# Substitutions in a minibinder against RuvC

The target was the bacterial crossover junction endodeoxyribonuclease RuvC.

Target sequence: MRVIGLDPGLRATGWGVIEAGSGQLRHVADGVLLTDAGRSLPERLVQIADGIGALIRAFAPAEAAVEETFVNRNPVSTLKLGQARGIALLVPAQAGIPVTEYLPNLVKKTVVGTGHAAKEQVQMMVRTLLPGAVLASADAADALAVAICHAHHRATRARLAGVPS

Starting binder sequence: MSERERELREQLEALRDAGEISERTLTEILSRAAASPSSDAIIRNRNIDLPGFDDLPVDVQALLIAARAEARRARQ

The two are predicted to dock like this:
Amino acid sequence: MRVIGLDPGLRATGWGVIEAGSGQLRHVADGVLLTDAGRSLPERLVQIADGIGALIRAFAPAEAAVEETFVNRNPVSTLKLGQARGIALLVPAQAGIPVTEYLPNLVKKTVVGTGHAAKEQVQMMVRTLLPGAVLASADAADALAVAICHAHHRATRARLAGVPS
Amino acid sequence: MSERERELREQLEALRDAGEISERTLTEILSRAAASPSSDAIIRNRNIDLPGFDDLPVDVQALLIAARAEARRARQ
Repeated sequence: MRVIGLDPGLRATGWGVIEAGSGQLRHVADGVLLTDAGRSLPERLVQIADGIGALIRAFAPAEAAVEETFVNRNPVSTLKLGQARGIALLVPAQAGIPVTEYLPNLVKKTVVGTGHAAKEQVQMMVRTLLPGAVLASADAADALAVAICHAHHRATRARLAGVPS
Repeated sequence: MSERERELREQLEALRDAGEISERTLTEILSRAAASPSSDAIIRNRNIDLPGFDDLPVDVQALLIAARAEARRARQ
């Protein structure tokens, strides 16, 4: 089953595609979707939507996972991240793909074992869990971590549903 | 056919001739590129080293990335 993970950002949205099944994970592809900083906010949101839509059409993921933006001290920065995240939810939903959001601390806890994990620890564990993957960037690694987090929680949910209570 | 479309077709045919994409993929890319709106978005992927990639329609960028990922898997 194919999962696309998204790490939203107005300038750079990380994306990662994995196959998950039978307790195994396989890297398919990863990268970063870039917008033009010289464009207006509405135009950049269109760029994000177009890029995510194109990725969904090309990779045909069965499910999407999106990292929830953490609120920071700058209200303007927080609003812009929320707008990018909104597009990352909308586009898969419009394509009829189930979309799940994950808090950053849950992603870290799932992938590394602690919600306080450093960025380097997340990247290292992504490489370990997806052998042979050559990561495009830190943003791409974060997006793959979201996809891995989703695959883990999806597998747990499926196992419980298949077992009579 | 515009000069951009001709250049795109030539580059894609070279990829097919090199075994980087299939004939089916070439046909699908050309169909989607004709239907897609122009976009300034860029999809970065480490495995694509194609001159002018960033200028391609974003649907074509994504299809090329996906086709290259599948071709690499089939070789392994």

All structures and effects on binding described here were computed predictions, best read as plausible guesses rather than measurements.

## I48V and D59E

In the binder's third helix, D59 lay against target A54 and formed a salt bridge with target R57. Binder I48, in a loop, had no lasting target contact. Incorporating I48V and D59E was predicted to boost affinity, and this variant became the working design. E59 kept both interactions, while V48 stayed off the target. The longer glutamate may have reached the arginine more comfortably, but neither substitution was tested alone.

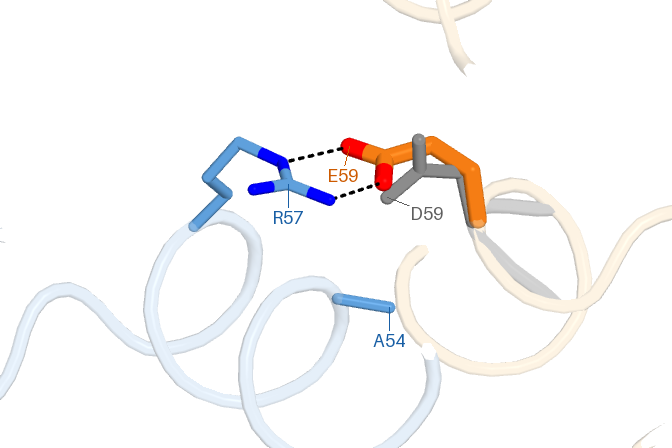
D59E beside target A54 and R57, with the old side chain in gray, the new one in orange and target residues in blue. Dashes in these pictures mark polar contacts in a single prediction; a bond that most other predictions lack is treated as absent in the text.

## R44T

R44, in the binder's strand, made a backbone-to-backbone hydrogen bond with target V32 and rested on target L34. The predicted outcome for R44T was essentially no change in affinity, so R44 stayed. Threonine preserved both contacts and added a hydrogen bond to the V32 backbone, while binder I43 gained contact with target G51. The strand pairing apparently did not need arginine's length or charge.

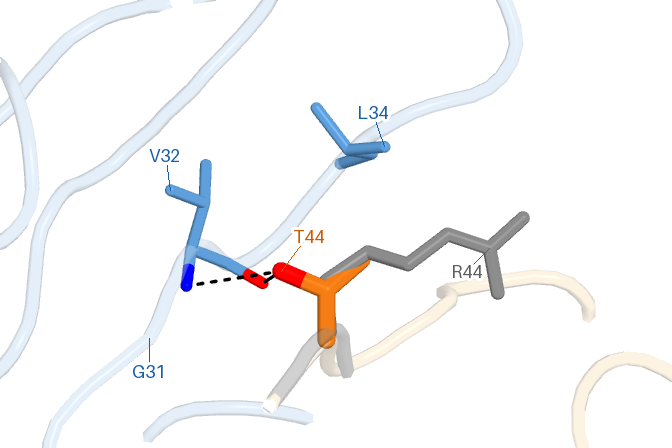
R44T with target G31, V32 and L34.

## A41F and I42V

Binder A41, just before the strand, touched target Q47, and binder I42 paired its backbone with target L34. In a word, the prediction for A41F with I42V was "worse", and both were dropped. V42 kept the pairing, and F41 spread across target L33, L34, Q47 and G51. The ring may have crowded the edge of the strand, although the valine could also have been responsible. Extra contacts did not guarantee a better design.

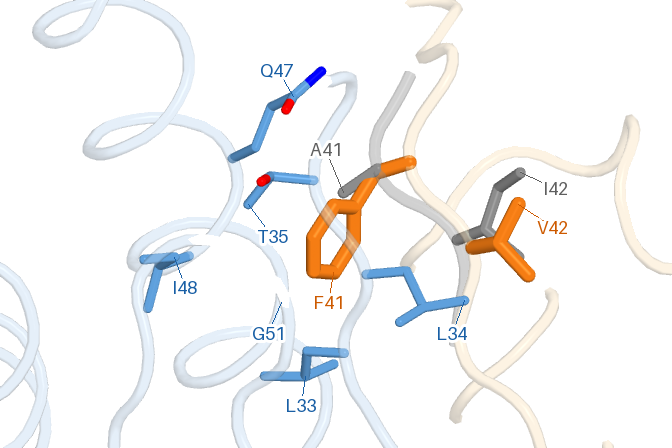
A41F and I42V near target L33, L34, Q47 and G51.

## R46E

Binder R46, in the loop after the strand, lay against target V134 and A136. Incorporating R46E was not expected to alter affinity appreciably, and it was not kept. Glutamate touched only A136. Tolerance of a charge reversal suggested that charge mattered little here.

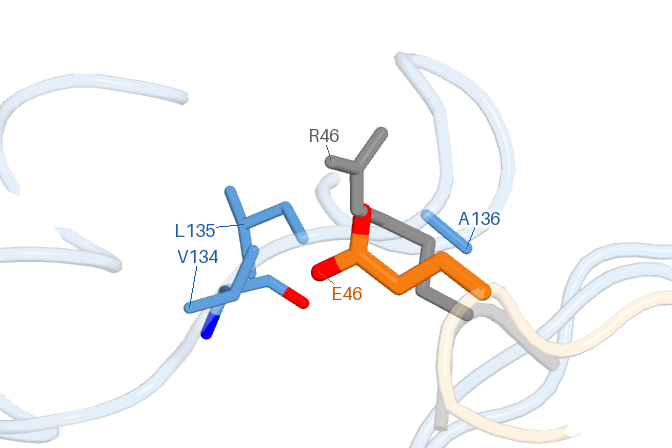
R46E beside target V134, L135 and A136.

## I42Q and R44Y

Binder I42 and R44 supplied the backbone hydrogen bonds to target L34 and V32. The predicted outcome for I42Q with R44Y was a large loss of affinity, and the pair was rejected. The binder could no longer be placed reliably on the target, so its new contacts were uncertain. Losing a strand-favoring isoleucine or adding a bulky ring might have disturbed the pairing.

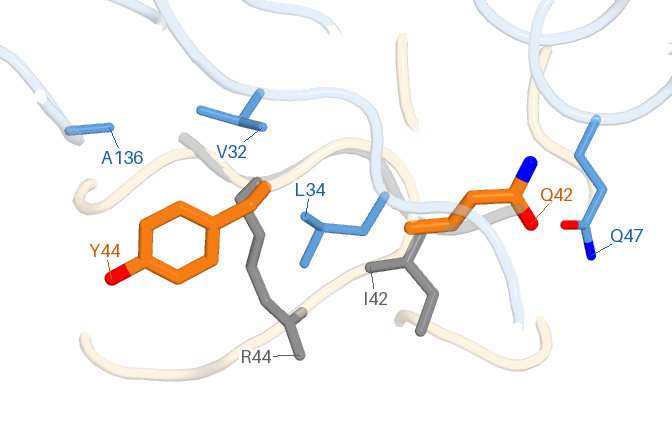
I42Q and R44Y with target V32, L34, Q47 and A136.

## V58D and E59N

In the binder's third helix, V58 sat against target D50, while E59 touched target A54 and made the salt bridge to R57. Summed up in a word, V58D with E59N was predicted to be worse, and the working design stood. D58 only grazed target D50, G51 and A54, and N59 only grazed A54. Placing an acid beside D50 and removing the salt bridge were both plausible causes.

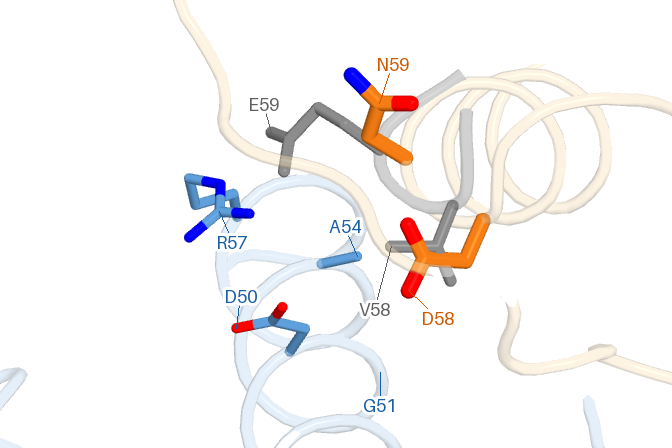
V58D and E59N facing target D50, G51, A54 and R57.

## T25S and D49N

Neither T25, in the binder's second helix, nor D49, in a binder loop, had a persistent target contact. Incorporating T25S and D49N was predicted to raise affinity, and both joined the working design. The new residues also stayed clear of the target, so contacts did not explain the gain.

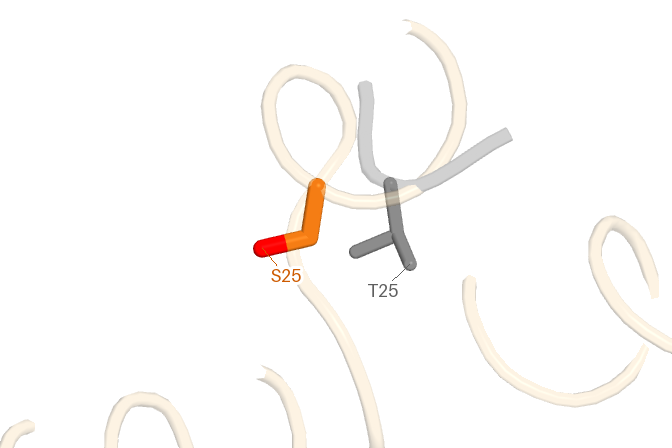
T25S, with no target residue near enough to draw.

## R73Q

R73, late in the binder's third helix, lay against target R26, bringing two positive charges together. The predicted outcome for R73Q was about the same affinity, and R73 remained. Glutamine stayed against R26 and hydrogen-bonded to it. That looked like a better chemical match, but the original repulsion may have been weak, as it often is where water can screen the charges.

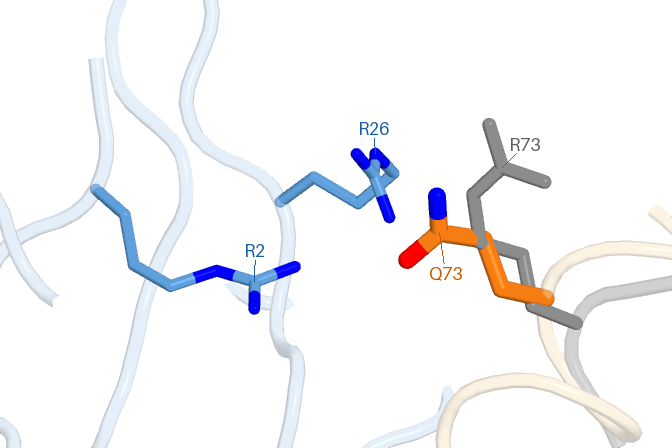
R73Q near target R2 and R26.

## S38P

Binder S38 lay in the loop leading to the strand and had no regular contact with the target. The one-word prediction for S38P was "better", and it entered the working design. Proline made no lasting contact either, but binder V58 now touched target G51, and binder R32 came near the like-charged target R57. Proline restricts the backbone, so it may have steadied the loop in a shape suited to binding.

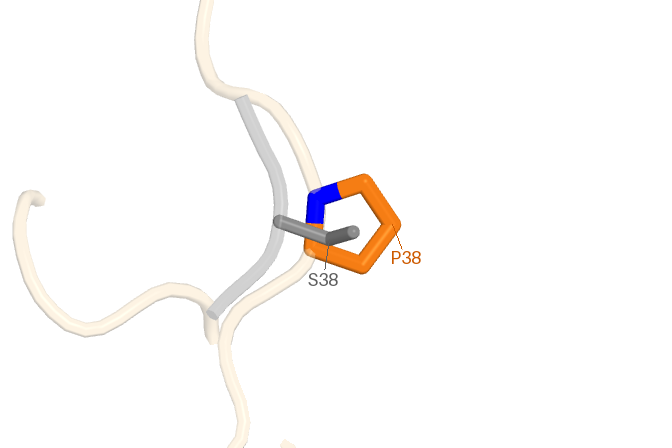
S38P, with no target residue within drawing range.

## I65L

I65, in the binder's third helix, nestled against the aromatic target residues W15 and F59. Incorporating I65L was predicted to reduce affinity, so isoleucine was retained. Leucine touched the same two rings. Elsewhere, binder V58 gained contact with target A54, and binder R72 hydrogen-bonded to the backbone of target V28. These contacts did not account for the loss. Since the two isomers branch at different carbons, the likely issue was shape.

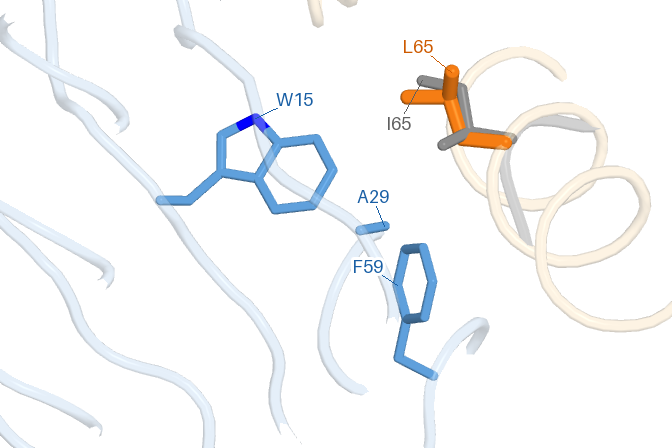
I65L with target W15, A29 and F59.

## V58R

Binder V58 now rested on target D50 and G51. The predicted outcome for V58R was a large loss of affinity, and it was discarded. Arginine kept both contacts and formed a salt bridge with D50, while binder D40 gained a hydrogen bond to target Q47 and binder I43 touched G51. Variants with either charge at position 58 had now fared poorly, suggesting that a compact, nonpolar side chain suited this approach to the target helix.

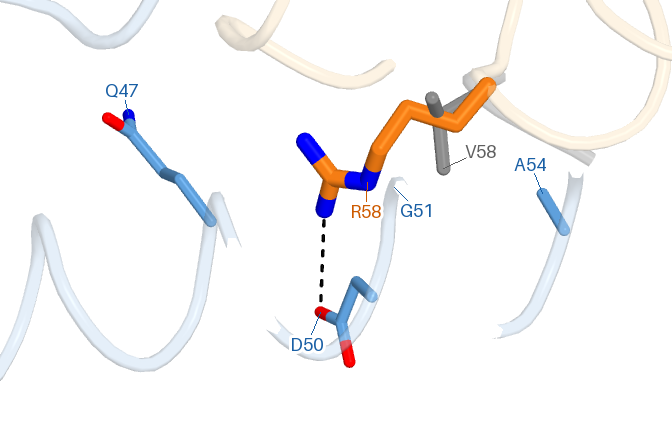
V58R beside target Q47, D50, G51 and A54.

## I43N and L63Y

I43 reached from the binder's strand to target W15 and L55, and L63, in its third helix, touched target A58. In a word, I43N with L63Y was expected to be worse, and neither was adopted. N43 hydrogen-bonded to W15 and touched target L33, but lost L55. Y63 lay against target R57 and A58 and hydrogen-bonded to the R57 backbone. The new bonds may not have repaid the cost of placing a polar amide among hydrophobic residues, though the tyrosine's share was unknown.

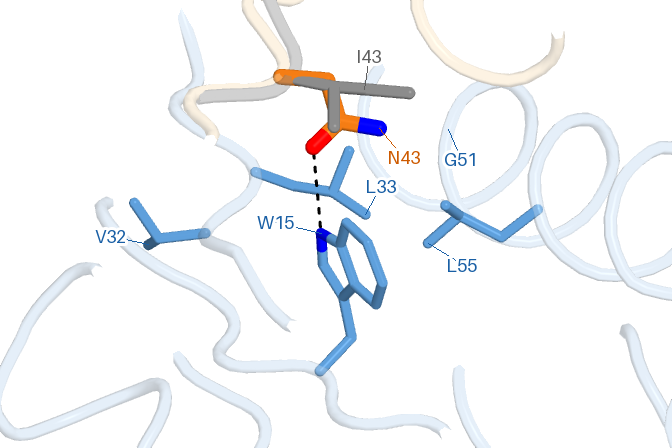
I43N among target W15, V32, L33, G51 and L55.

## I43H and I65M

Binder I43 and I65 both touched target W15, with I43 also meeting target L55 and I65 meeting target F59. Incorporating I43H and I65M was predicted to cut affinity sharply, so both isoleucines stayed. H43 touched target L33 and L55 but lost W15, while M65 kept both aromatic neighbors. A polar ring and a flexible methionine probably fitted this hydrophobic patch less well, consistent with the earlier variants at both positions, but their effects could not be separated.

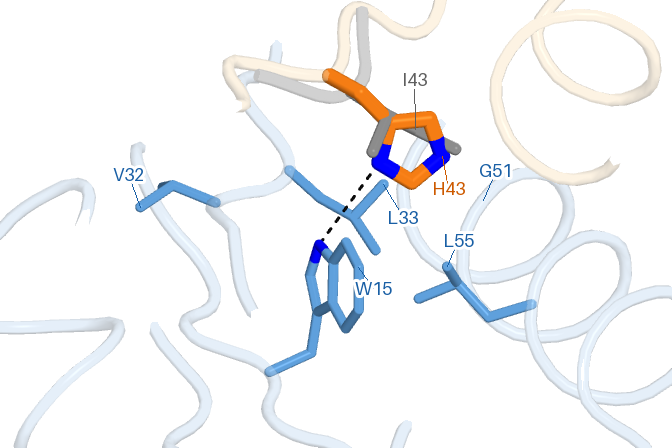
I43H among target W15, V32, L33, G51 and L55.

## A14R

A14, in the binder's first helix, made no sustained contact with the target. The predicted outcome for A14R was no clear change in affinity, and alanine remained. Arginine found no steady partner on the target either, which probably explained why the added charge was tolerated.

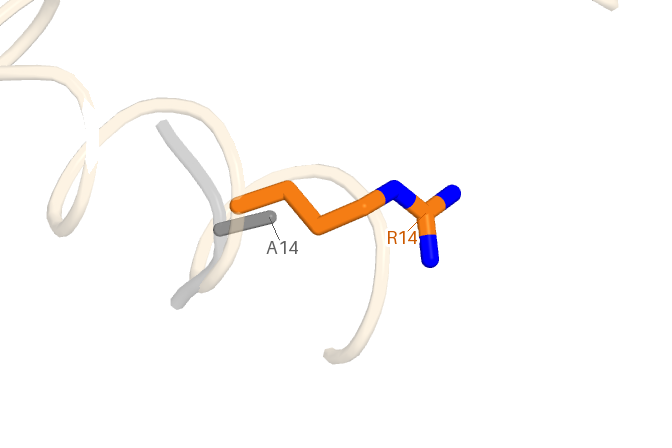
A14R, with no target residue close enough to show.

## D40G

D40, in the binder loop before the strand, formed a salt bridge with target R39. Put in a word, the prediction for D40G was "neutral", and the working design was unchanged. Glycine gave up the bridge and only brushed target Q47. This ion pair between two loops apparently contributed little.

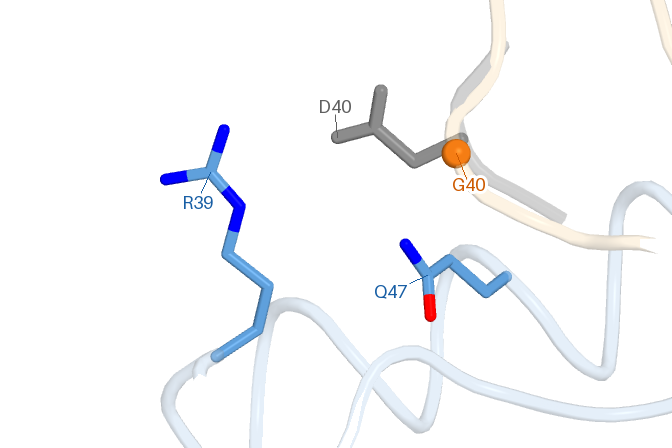
D40G near target R39 and Q47.

## D40N

The next substitution replaced the same binder aspartate, the partner of target R39, with an amide of similar size. Incorporating D40N was predicted to leave affinity about the same, and D40 was kept. Asparagine made only glancing contact with target R39 and Q47. Together with the glycine variant, this suggested that the charge was dispensable.

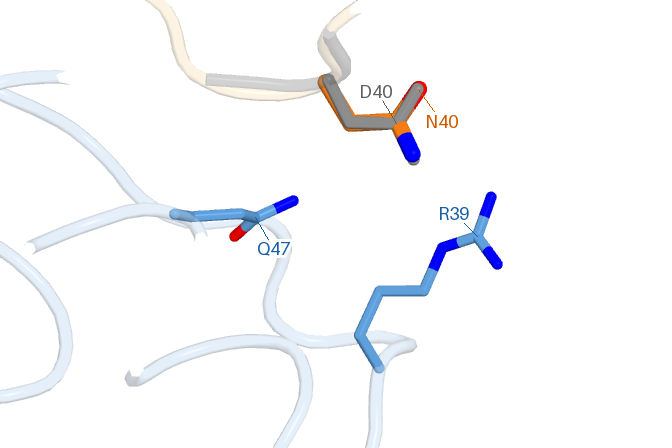
D40N near target R39 and Q47.

## R24E and L64V

Binder R24, in the second helix, and L64, in the third, had no consistent target contacts. The predicted outcome for R24E with L64V was little change in affinity, and the pair was not carried forward. Neither new residue engaged the target. Binder R32 was no longer close to target R57, but easing that like-charge pairing brought no evident benefit.

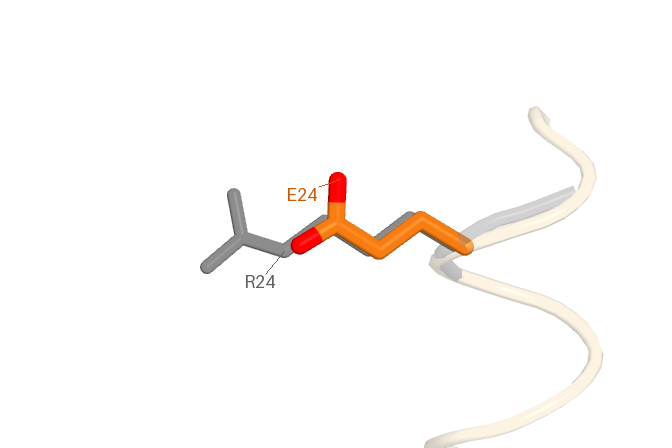
R24E, with no target residue near enough to appear.

## The final design and what RuvC wanted

The best design carried T25S, S38P, I48V, D49N and D59E. It was predicted to bind far better than the starting binder, with a confidently modelled interface.

Final binder sequence: MSERERELREQLEALRDAGEISERSLTEILSRAAASPPSDAIIRNRNVNLPGFDDLPVEVQALLIAARAEARRARQ

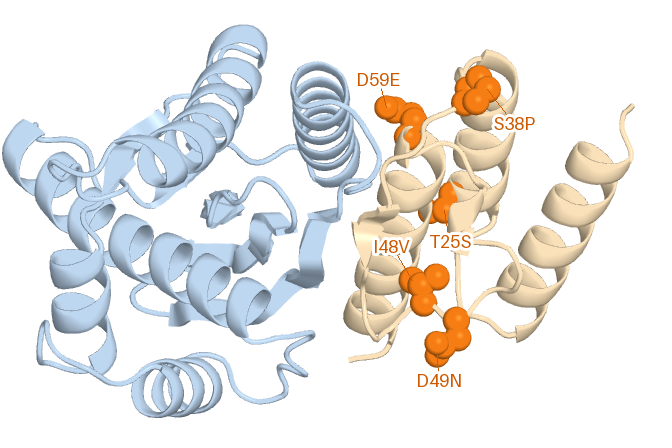
The final complex, with the target in pale blue, the binder in pale orange and side chains that differ from the start as orange spheres.

The predictions favored a binder strand whose positions 42 and 44 paired with the backbone of target L34 and V32, with isoleucine at 42 and either arginine or threonine at 44. They also favored isoleucines at binder positions 43 and 65, covering the hydrophobic patch of target W15, L55 and F59. Along the target helix, the preferred arrangement placed a compact valine at binder position 58 against D50 and G51, and a glutamate at 59 beside R57. Binder A62, L63 and A66 completed that face, although none was varied alone.

Binder positions 40, 46 and 73 tolerated changes in charge. Four of the five retained substitutions had no steady target contact, so loops and other positions off the interface also deserved attention. The predictions argued against charge at binder position 58, polar residues at 43, reshaping of 65, and the paired changes that put aromatic rings at 41 or 44, though several of these warnings rested on double substitutions. Overall, they favored preserving strand pairing and a close hydrophobic fit over adding hydrogen bonds or salt bridges.